The surface this nanobody covers on aspartate 1-decarboxylase has three parts: a helix bearing acidic side chains, a largely hydrophobic stretch that runs from a loop into a strand, and a polar loop with a glycine in it.

The target sequence: MIRTMMNAKIHRARVTESNLNYVGSITIDSDILEAVDILPNEKVAIVNNNNGARFETYVIAGERGSGKICLNGAASRLVEVGDVVIIMTYAQLNEEEIKNHAPKVAVMNEDNVIIEMIHEKENTIVL

The starting nanobody: EVQLVESGGGVVQPGRSLRLSCAASGFIVQYATMHWVRQAPGKGLEWIGNIGVKGDTDYNPSLKSLVTISRDDSTNTLYLQMNSLRAEDTAIYYCARVNRYSKSFRDFEPGDFSWGKGTLVTVSS

Predicted complex (target, then binder):
Amino acid sequence: MIRTMMNAKIHRARVTESNLNYVGSITIDSDILEAVDILPNEKVAIVNNNNGARFETYVIAGERGSGKICLNGAASRLVEVGDVVIIMTYAQLNEEEIKNHAPKVAVMNEDNVIIEMIHEKENTIVL
Amino acid sequence: EVQLVESGGGVVQPGRSLRLSCAASGFIVQYATMHWVRQAPGKGLEWIGNIGVKGDTDYNPSLKSLVTISRDDSTNTLYLQMNSLRAEDTAIYYCARVNRYSKSFRDFEPGDFSWGKGTLVTVSS
Repeated sequence: MIRTMMNAKIHRARVTESNLNYVGSITIDSDILEAVDILPNEKVAIVNNNNGARFETYVIAGERGSGKICLNGAASRLVEVGDVVIIMTYAQLNEEEIKNHAPKVAVMNEDNVIIEMIHEKENTIVL
Repeated sequence: EVQLVESGGGVVQPGRSLRLSCAASGFIVQYATMHWVRQAPGKGLEWIGNIGVKGDTDYNPSLKSLVTISRDDSTNTLYLQMNSLRAEDTAIYYCARVNRYSKSFRDFEPGDFSWGKGTLVTVSS
């Protein structure tokens, strides 16, 4: 049996820019992407804590260390600069892969600096 | 708050080696690209190199054979190993993290980085 499991989470990142006149995507600081093992062009699910919007798009790599979280194209209509978002990936895993699965959760501060990395295990809750 | 404290500087003779340390707090060094830069008396900032999130390093080509950047994730500490020191290596050495929202990463402007007070290395006979 293959199950869809949460694989990576960028928890409470702050939107730094929105750009309607660009291809639909999300641009994310490459240091953040590498920390949680998200690849360019990977599909991400996004939840906006400020307005409750939920949507999916794909990733464009942003400049390292910039703290950039930029919503592009139509996705820019679902956010405002300063909004707090949760960005997630999912993986399709078989039973054997699930046994060793340890999702990565980066906890962000208001400057989009990673202040904690949680290798999420059973019973860990990140609010 | 982000804080960086460099140490390990001092007076050394030419040809010797020296290891500098950078203790960090307020962020996790492992998950940031970290840089070493230096400023010789009366000169501008010179980039030495960096270490990325995956541990990959990149160096100023003129210094590549003389320096090694490493880190210890358990102590949240960045290191710069310098070998075969020359009088021209006399400088204040800084470790640095790129500030959020930097648009001029490669220009090395002071406002683009969080960095410490530096540590002075003097290479003298």

Residues are numbered sequentially along each chain, without an antibody numbering scheme. Every structure and binding effect described here is computed, and none has been measured.

At the start, the binder's CDR1 loop lies against the hydrophobic stretch and reaches the helix, CDR2 sits on the helix, and CDR3 meets the polar loop. Each variant is made from the best design so far, called the parent, and compared with it.

Phe27→Met replaces a CDR1 ring that rests on the target's Val113. The variant is a keeper, predicted to bind better, and becomes the parent. Met27 only grazes the target's Val113 and Ile114, so added packing does not explain the gain. A flexible chain may simply be easier to accommodate here than a rigid ring.

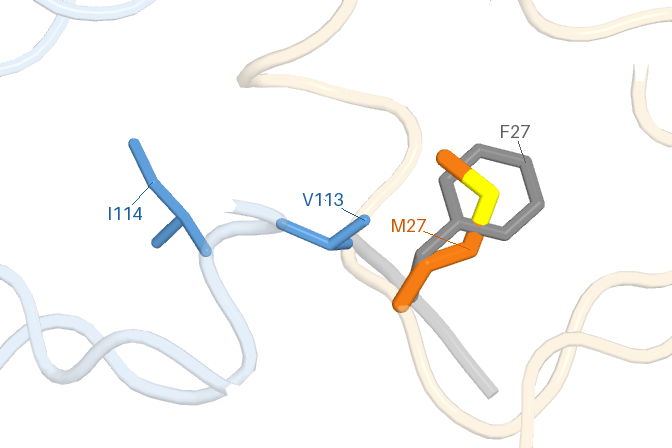
Phe27→Met, with the old side chain in gray, the new one in orange, and the target's Val113 and Ile114 in blue. Only one of the repeated predictions is pictured each time, with dashes for its possible hydrogen bonds; the text counts only contacts that most of the models share.

Val53→Ile + Val98→Thr + Arg100→Thr alters two loops. In CDR2, Val53 sits against Asp31, Glu34 and Ala35 of the target's helix. In CDR3, Val98 rests on the target's Gly65, while Arg100 brushes Gly65 and Ser66. The short version: likely much worse binding. No reliable bound arrangement emerges, and the blame cannot be divided among the three mutations.

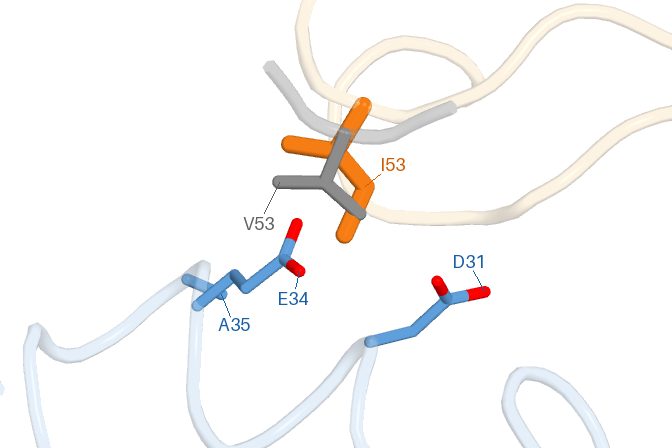
Val53→Ile beside the target's Asp31, Glu34 and Ala35.

Val53→Tyr changes only that helix-facing valine, exchanging it for a large aromatic side chain. As far as predicted binding goes, this is strongly detrimental. The nanobody can no longer be placed on the target with any certainty, which suggests that the space against the helix is too tight for a ring.

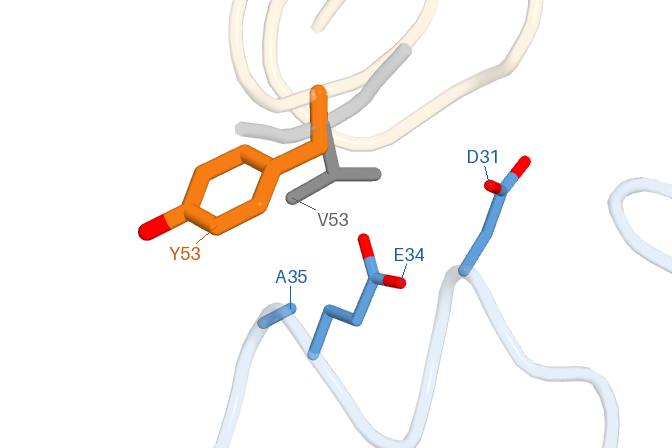
Val53→Tyr with the target's helix residues Asp31, Glu34 and Ala35.

Ile28→Leu + Tyr31→Asn + Asn99→Asp centers on CDR1, where Ile28 lies on the target's Ile115 and Glu116, and Tyr31 touches its Ala35, Ile114 and Met117. Asn99, in CDR3, skims the target's Gly65 and Ser66. For binding, the combination is predicted to be very harmful, and no convincing complex forms. Losing the ring that spans helix and strand is a plausible cause, though it is not tested alone.

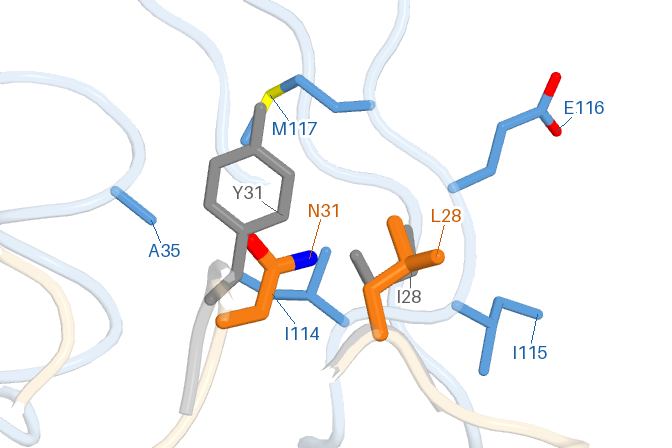
Tyr31→Asn + Ile28→Leu near the target's Ala35 and Ile114 through Met117.

Met27→Asp puts a negative charge where methionine lightly touches the target's Val113 and Ile114. Predicted binding trails that of the parent. Asp27 finds no lasting partner, the nanobody shifts, and its Ile28 loses contact with the target's Glu116. A short carboxylate probably suits this greasy edge less well than methionine does.

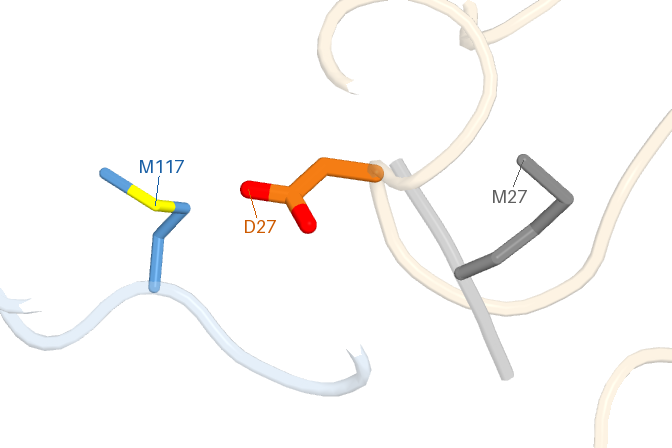
Met27→Asp, shown with the target's Met117.

Thr33→Val changes a CDR1 residue that hydrogen-bonds to the target's Asp31 through both its backbone and its side chain. This variant is one to drop, with far worse predicted binding and no dependable placement on the target. Valine has nearly the shape of threonine but carries a methyl in place of the hydroxyl, so the hydroxyl's bond to the target is probably what matters.

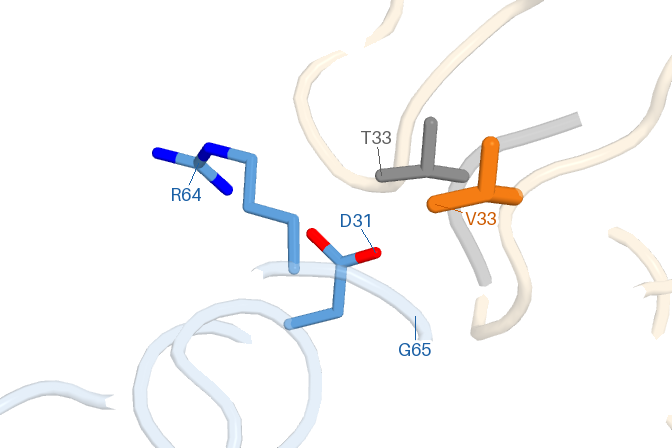
Thr33→Val among the target's Asp31, Arg64 and Gly65.

Val53→Ile, now on its own, adds one carbon to the side chain that meets the target's Asp31, Glu34 and Ala35. In short, binding is likely worse. Ile53 keeps only Asp31, and the binder's Lys54 comes off Glu34, although its Ile28 gains a backbone-to-backbone hydrogen bond with the target's Ile114. Even a little extra bulk seems to disturb the fit on the helix. The earlier triple containing this mutation fares worse still, suggesting that its CDR3 changes add damage.

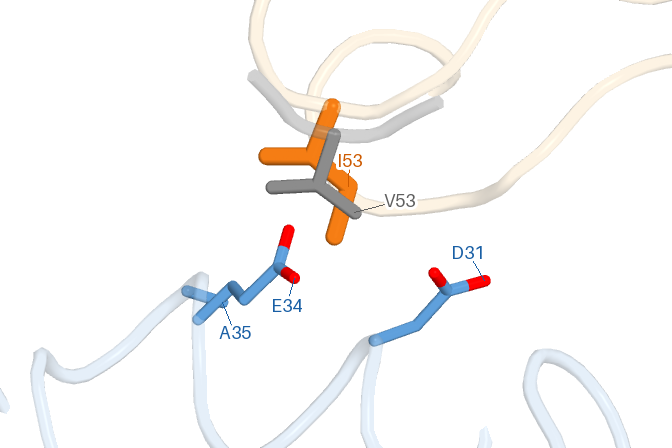
Val53→Ile and the target's Asp31, Glu34 and Ala35.

Tyr101→Lys replaces a CDR3 ring in glancing contact with the target's Glu63 and Ser66. As far as binding goes, the mutation is predicted to be neutral, and the parent keeps its tyrosine. Lys101 does reach the target's Asp111 and forms a salt bridge. The attraction may only repay the cost of pulling water off both charges and restraining a flexible chain.

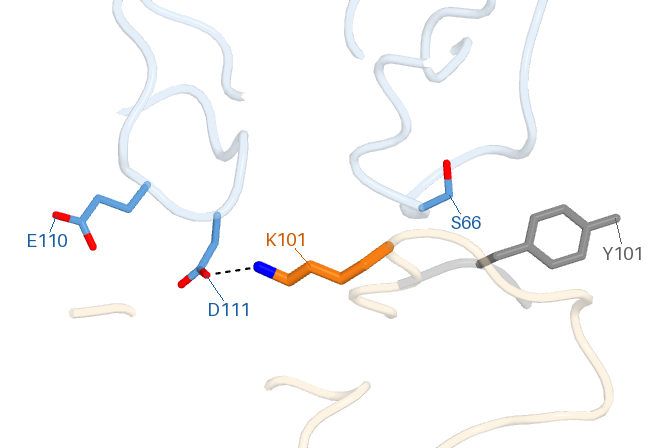
Tyr101→Lys with the target's Ser66, Glu110 and Asp111.

Ile28→Val + Tyr31→Ile + Lys103→His shrinks the two CDR1 residues that cover the target's Ala35 and Ile114 through Met117, and changes a CDR3 lysine that just reaches the target's Glu63. For modelled binding, the set is severely detrimental. It yields no trustworthy complex to inspect. Hydrophobic character alone may not be enough in CDR1, but the lysine mutation could also be responsible.

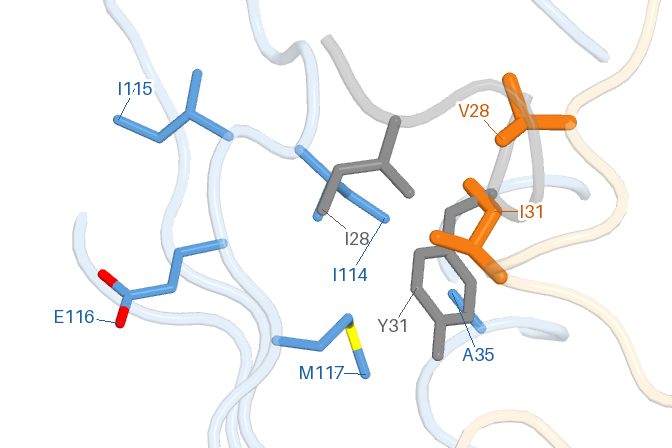
Tyr31→Ile + Ile28→Val beside the target's Ala35 and Ile114 through Met117.

Met27→Phe + Arg100→Leu + Lys103→His restores the original ring near the target's Val113 and replaces two basic CDR3 residues at the fringe of the target's Glu63 to Ser66 loop. Computed binding falls far behind the parent's, with no well-defined docking position. Phenylalanine has already fared worse than methionine here, and removing positive charge near an acidic surface may compound that.

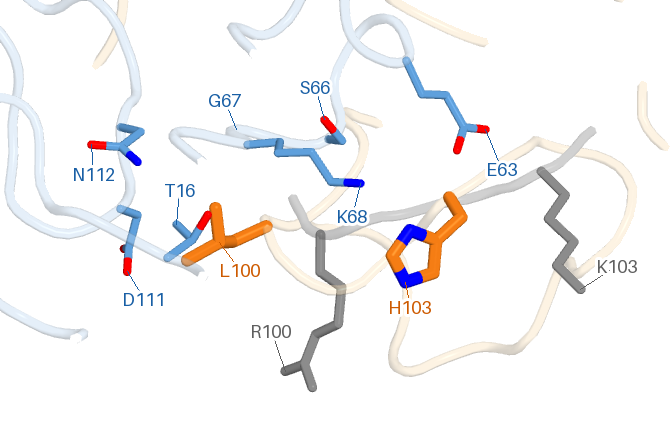
Arg100→Leu + Lys103→His amid target residues including Glu63, Ser66, Lys68 and Asp111.

Lys103→Tyr changes that lysine alone, whose only contact is a faint one with the target's Glu63. The variant is a discard, expected to bind much worse. The nanobody finds no clear seat on the target, a larger effect than so light a contact explains. Lys103 may supply longer-range attraction or help shape CDR3, which also makes it a suspect in both variants carrying His103.

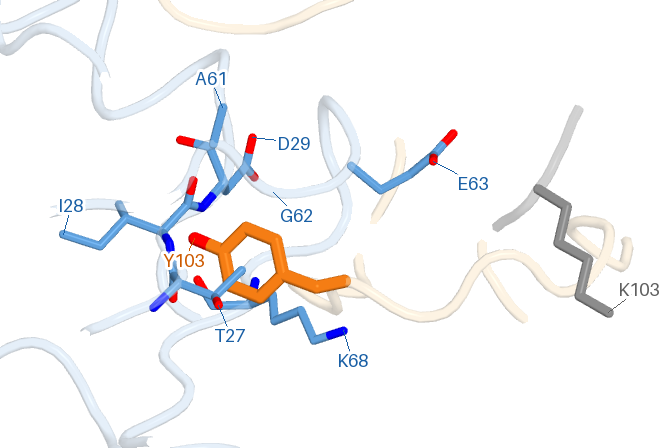
Lys103→Tyr with target residues including Asp29, Glu63 and Lys68.

Val98→Arg puts a long, positively charged side chain where CDR3 rests on the target's Gly65. The short version: likely better binding, and this variant becomes the parent. Arg98 keeps the Gly65 contact and adds a salt bridge to the target's Glu63. Elsewhere, the binder's Arg97 settles on the target's Val113, while Val53 loses touch with the target's Ala35. The gain plausibly comes from reaching a complementary charge while still lying against the loop.

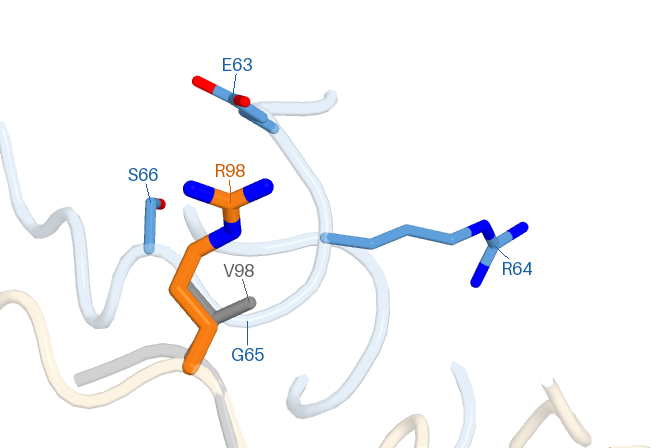
Val98→Arg at the target's Glu63, Arg64, Gly65 and Ser66.

Gly52→Gln + Lys54→Arg + Asp58→Glu reworks CDR2, where Lys54 leans on the target's Glu34 and the other two make no persistent contact. As far as predicted binding goes, the trio is beneficial, and all three are carried forward. Gln52 meets the target's Arg64, Arg54 stays on Glu34, and Glu58 still has no stable partner. Val53 regains the target's Ala35, while Arg98 lies against the target's Glu63 and hydrogen-bonds to the backbone of Arg64. The interface appears to seat more snugly, though no single mutation can claim the credit.

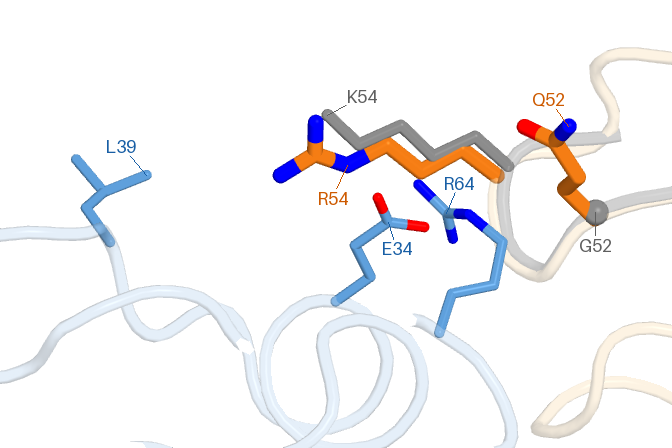
Lys54→Arg + Gly52→Gln near the target's Glu34, Leu39 and Arg64.

Ala32→Ile enlarges a CDR1 residue that grazes the target's Asp31. For binding, the change is computed to be neutral, so alanine stays. Ile32 rests on the target's Gly65 instead. There seems to be room for it, but a glycine offers little hydrophobic surface to bury.

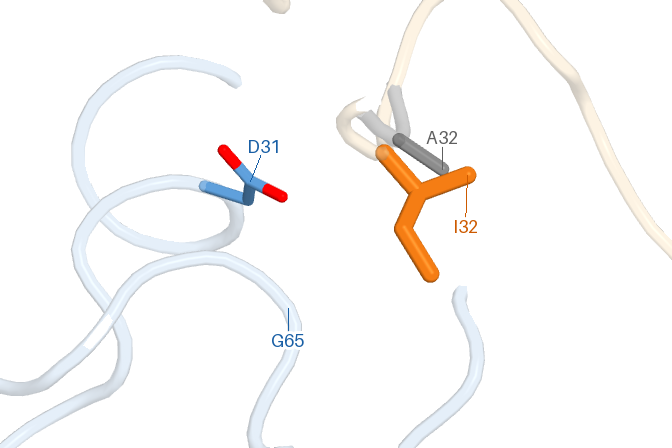
Ala32→Ile with the target's Asp31 and Gly65.

Tyr31→Val + Arg97→Tyr + Arg100→Gln changes the ring lying on the target's Ala35, Ile114 and Met117, along with CDR3 arginines that rest on its Val113 and brush its Ser66. Predicted binding lags far behind the parent's. Each new residue keeps its predecessor's partners, but Val53 leaves the target's Ala35, and Arg98 loses its close fit on the target's Glu63 and its bond to Arg64. Touching the same residues need not mean filling the same space, and the much smaller valine is one possible culprit.

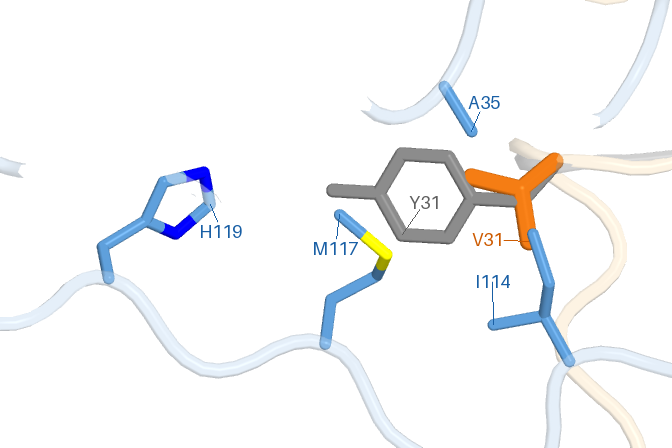
Tyr31→Val beside the target's Ala35, Ile114, Met117 and His119.

Gly26→Phe + Val53→Asn + Ser102→His involves all three loops. Gly26 skims the target's Val113 and Ile115, Val53 sits on the helix, and Ser102 has no regular contact. This variant is one to drop, predicted to bind far worse. Asn53 hydrogen-bonds to the target's Glu34 and the backbone of Asp31 but misses Ala35. Phe26 only grazes the target's Ile115, and His102 remains unengaged.

The nanobody also shifts, giving Arg54 a salt bridge to the target's Glu34 and Tyr101 a contact with its Thr16, while Arg98 again loses its packing on Glu63 and its bond to Arg64. The new polar contacts apparently fail to make up for the disturbed fit, whichever mutation causes it.

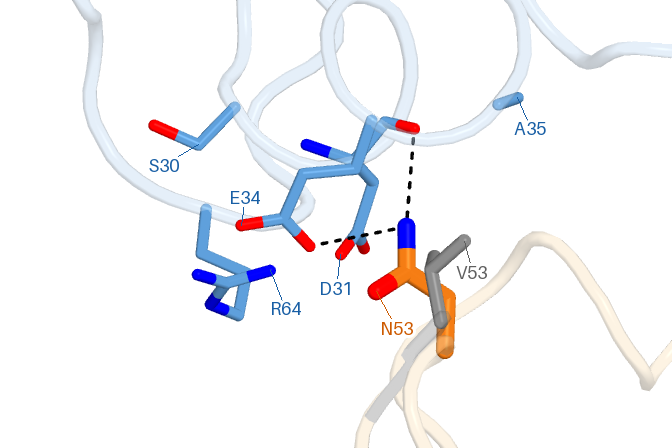
Val53→Asn among the target's Ser30, Asp31, Glu34, Ala35 and Arg64.

Thr33→Asn puts a different polar group at the position whose backbone and hydroxyl both bond to the target's Asp31. In brief, binding is likely much worse. The backbone bond survives but the side-chain bond is gone, and a new contact between Tyr101 and the target's Lys68 does not compensate. Together with the valine result, this suggests that neither shape nor polarity is sufficient, and that the site needs a precisely placed hydroxyl.

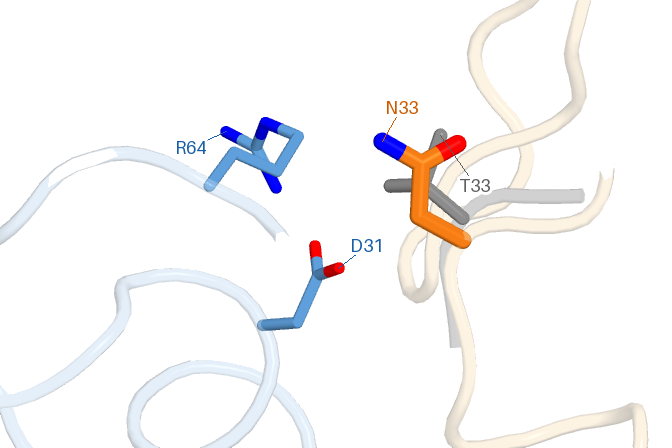
Thr33→Asn with the target's Asp31 and Arg64.

The best design overall carries Phe27→Met + Gly52→Gln + Lys54→Arg + Asp58→Glu + Val98→Arg. It is predicted to bind far better than the starting nanobody, although its modelled interface is only moderately certain.

Its sequence: EVQLVESGGGVVQPGRSLRLSCAASGMIVQYATMHWVRQAPGKGLEWIGNIQVRGDTEYNPSLKSLVTISRDDSTNTLYLQMNSLRAEDTAIYYCARRNRYSKSFRDFEPGDFSWGKGTLVTVSS

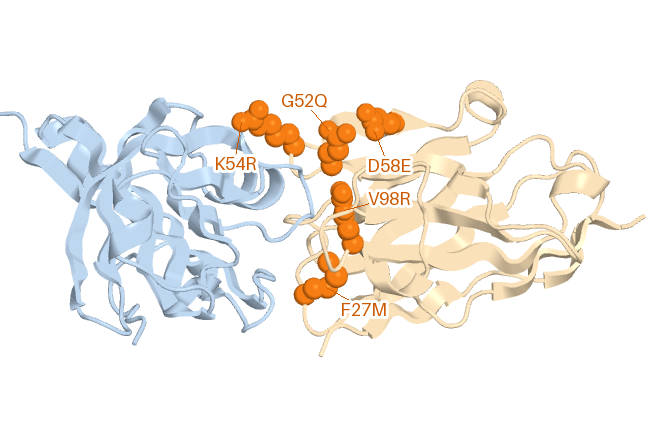
The final complex, with the target in pale blue, the binder in pale orange, and side chains that differ from the start as orange spheres.

On the target's helix, the predictions favor a precise fit by small side chains. The binder's Thr33 supplies hydrogen bonds to the target's Asp31, and its compact, nonpolar Val53 sits against Asp31, Glu34 and Ala35. Nearby, Gln52 and Arg54 lay long polar side chains on the target's Arg64 and Glu34, and are supported only as a package with Glu58.

On the hydrophobic stretch, the favored design keeps the branched Ile28 on the target's strand and the aromatic Tyr31 between strand and helix, though neither is ever mutated alone. Arg97 and the framework's Val2 cover the target's Val113, and methionine is preferred at binder position 27 over phenylalanine or aspartate. At the polar loop, the predictions favor positive charge in CDR3, with Arg98 paired to the target's Glu63 and Lys103 retained.

The changes to avoid, by these predictions, are added bulk at binder position 53, loss of the hydroxyl at 33, an acid at 27, replacement of the lysine at 103 and, more tentatively, a smaller side chain at 31. A new salt bridge or hydrogen bond is no guarantee of better predicted binding, and seems most useful when the binder stays seated on helix, strand and loop together.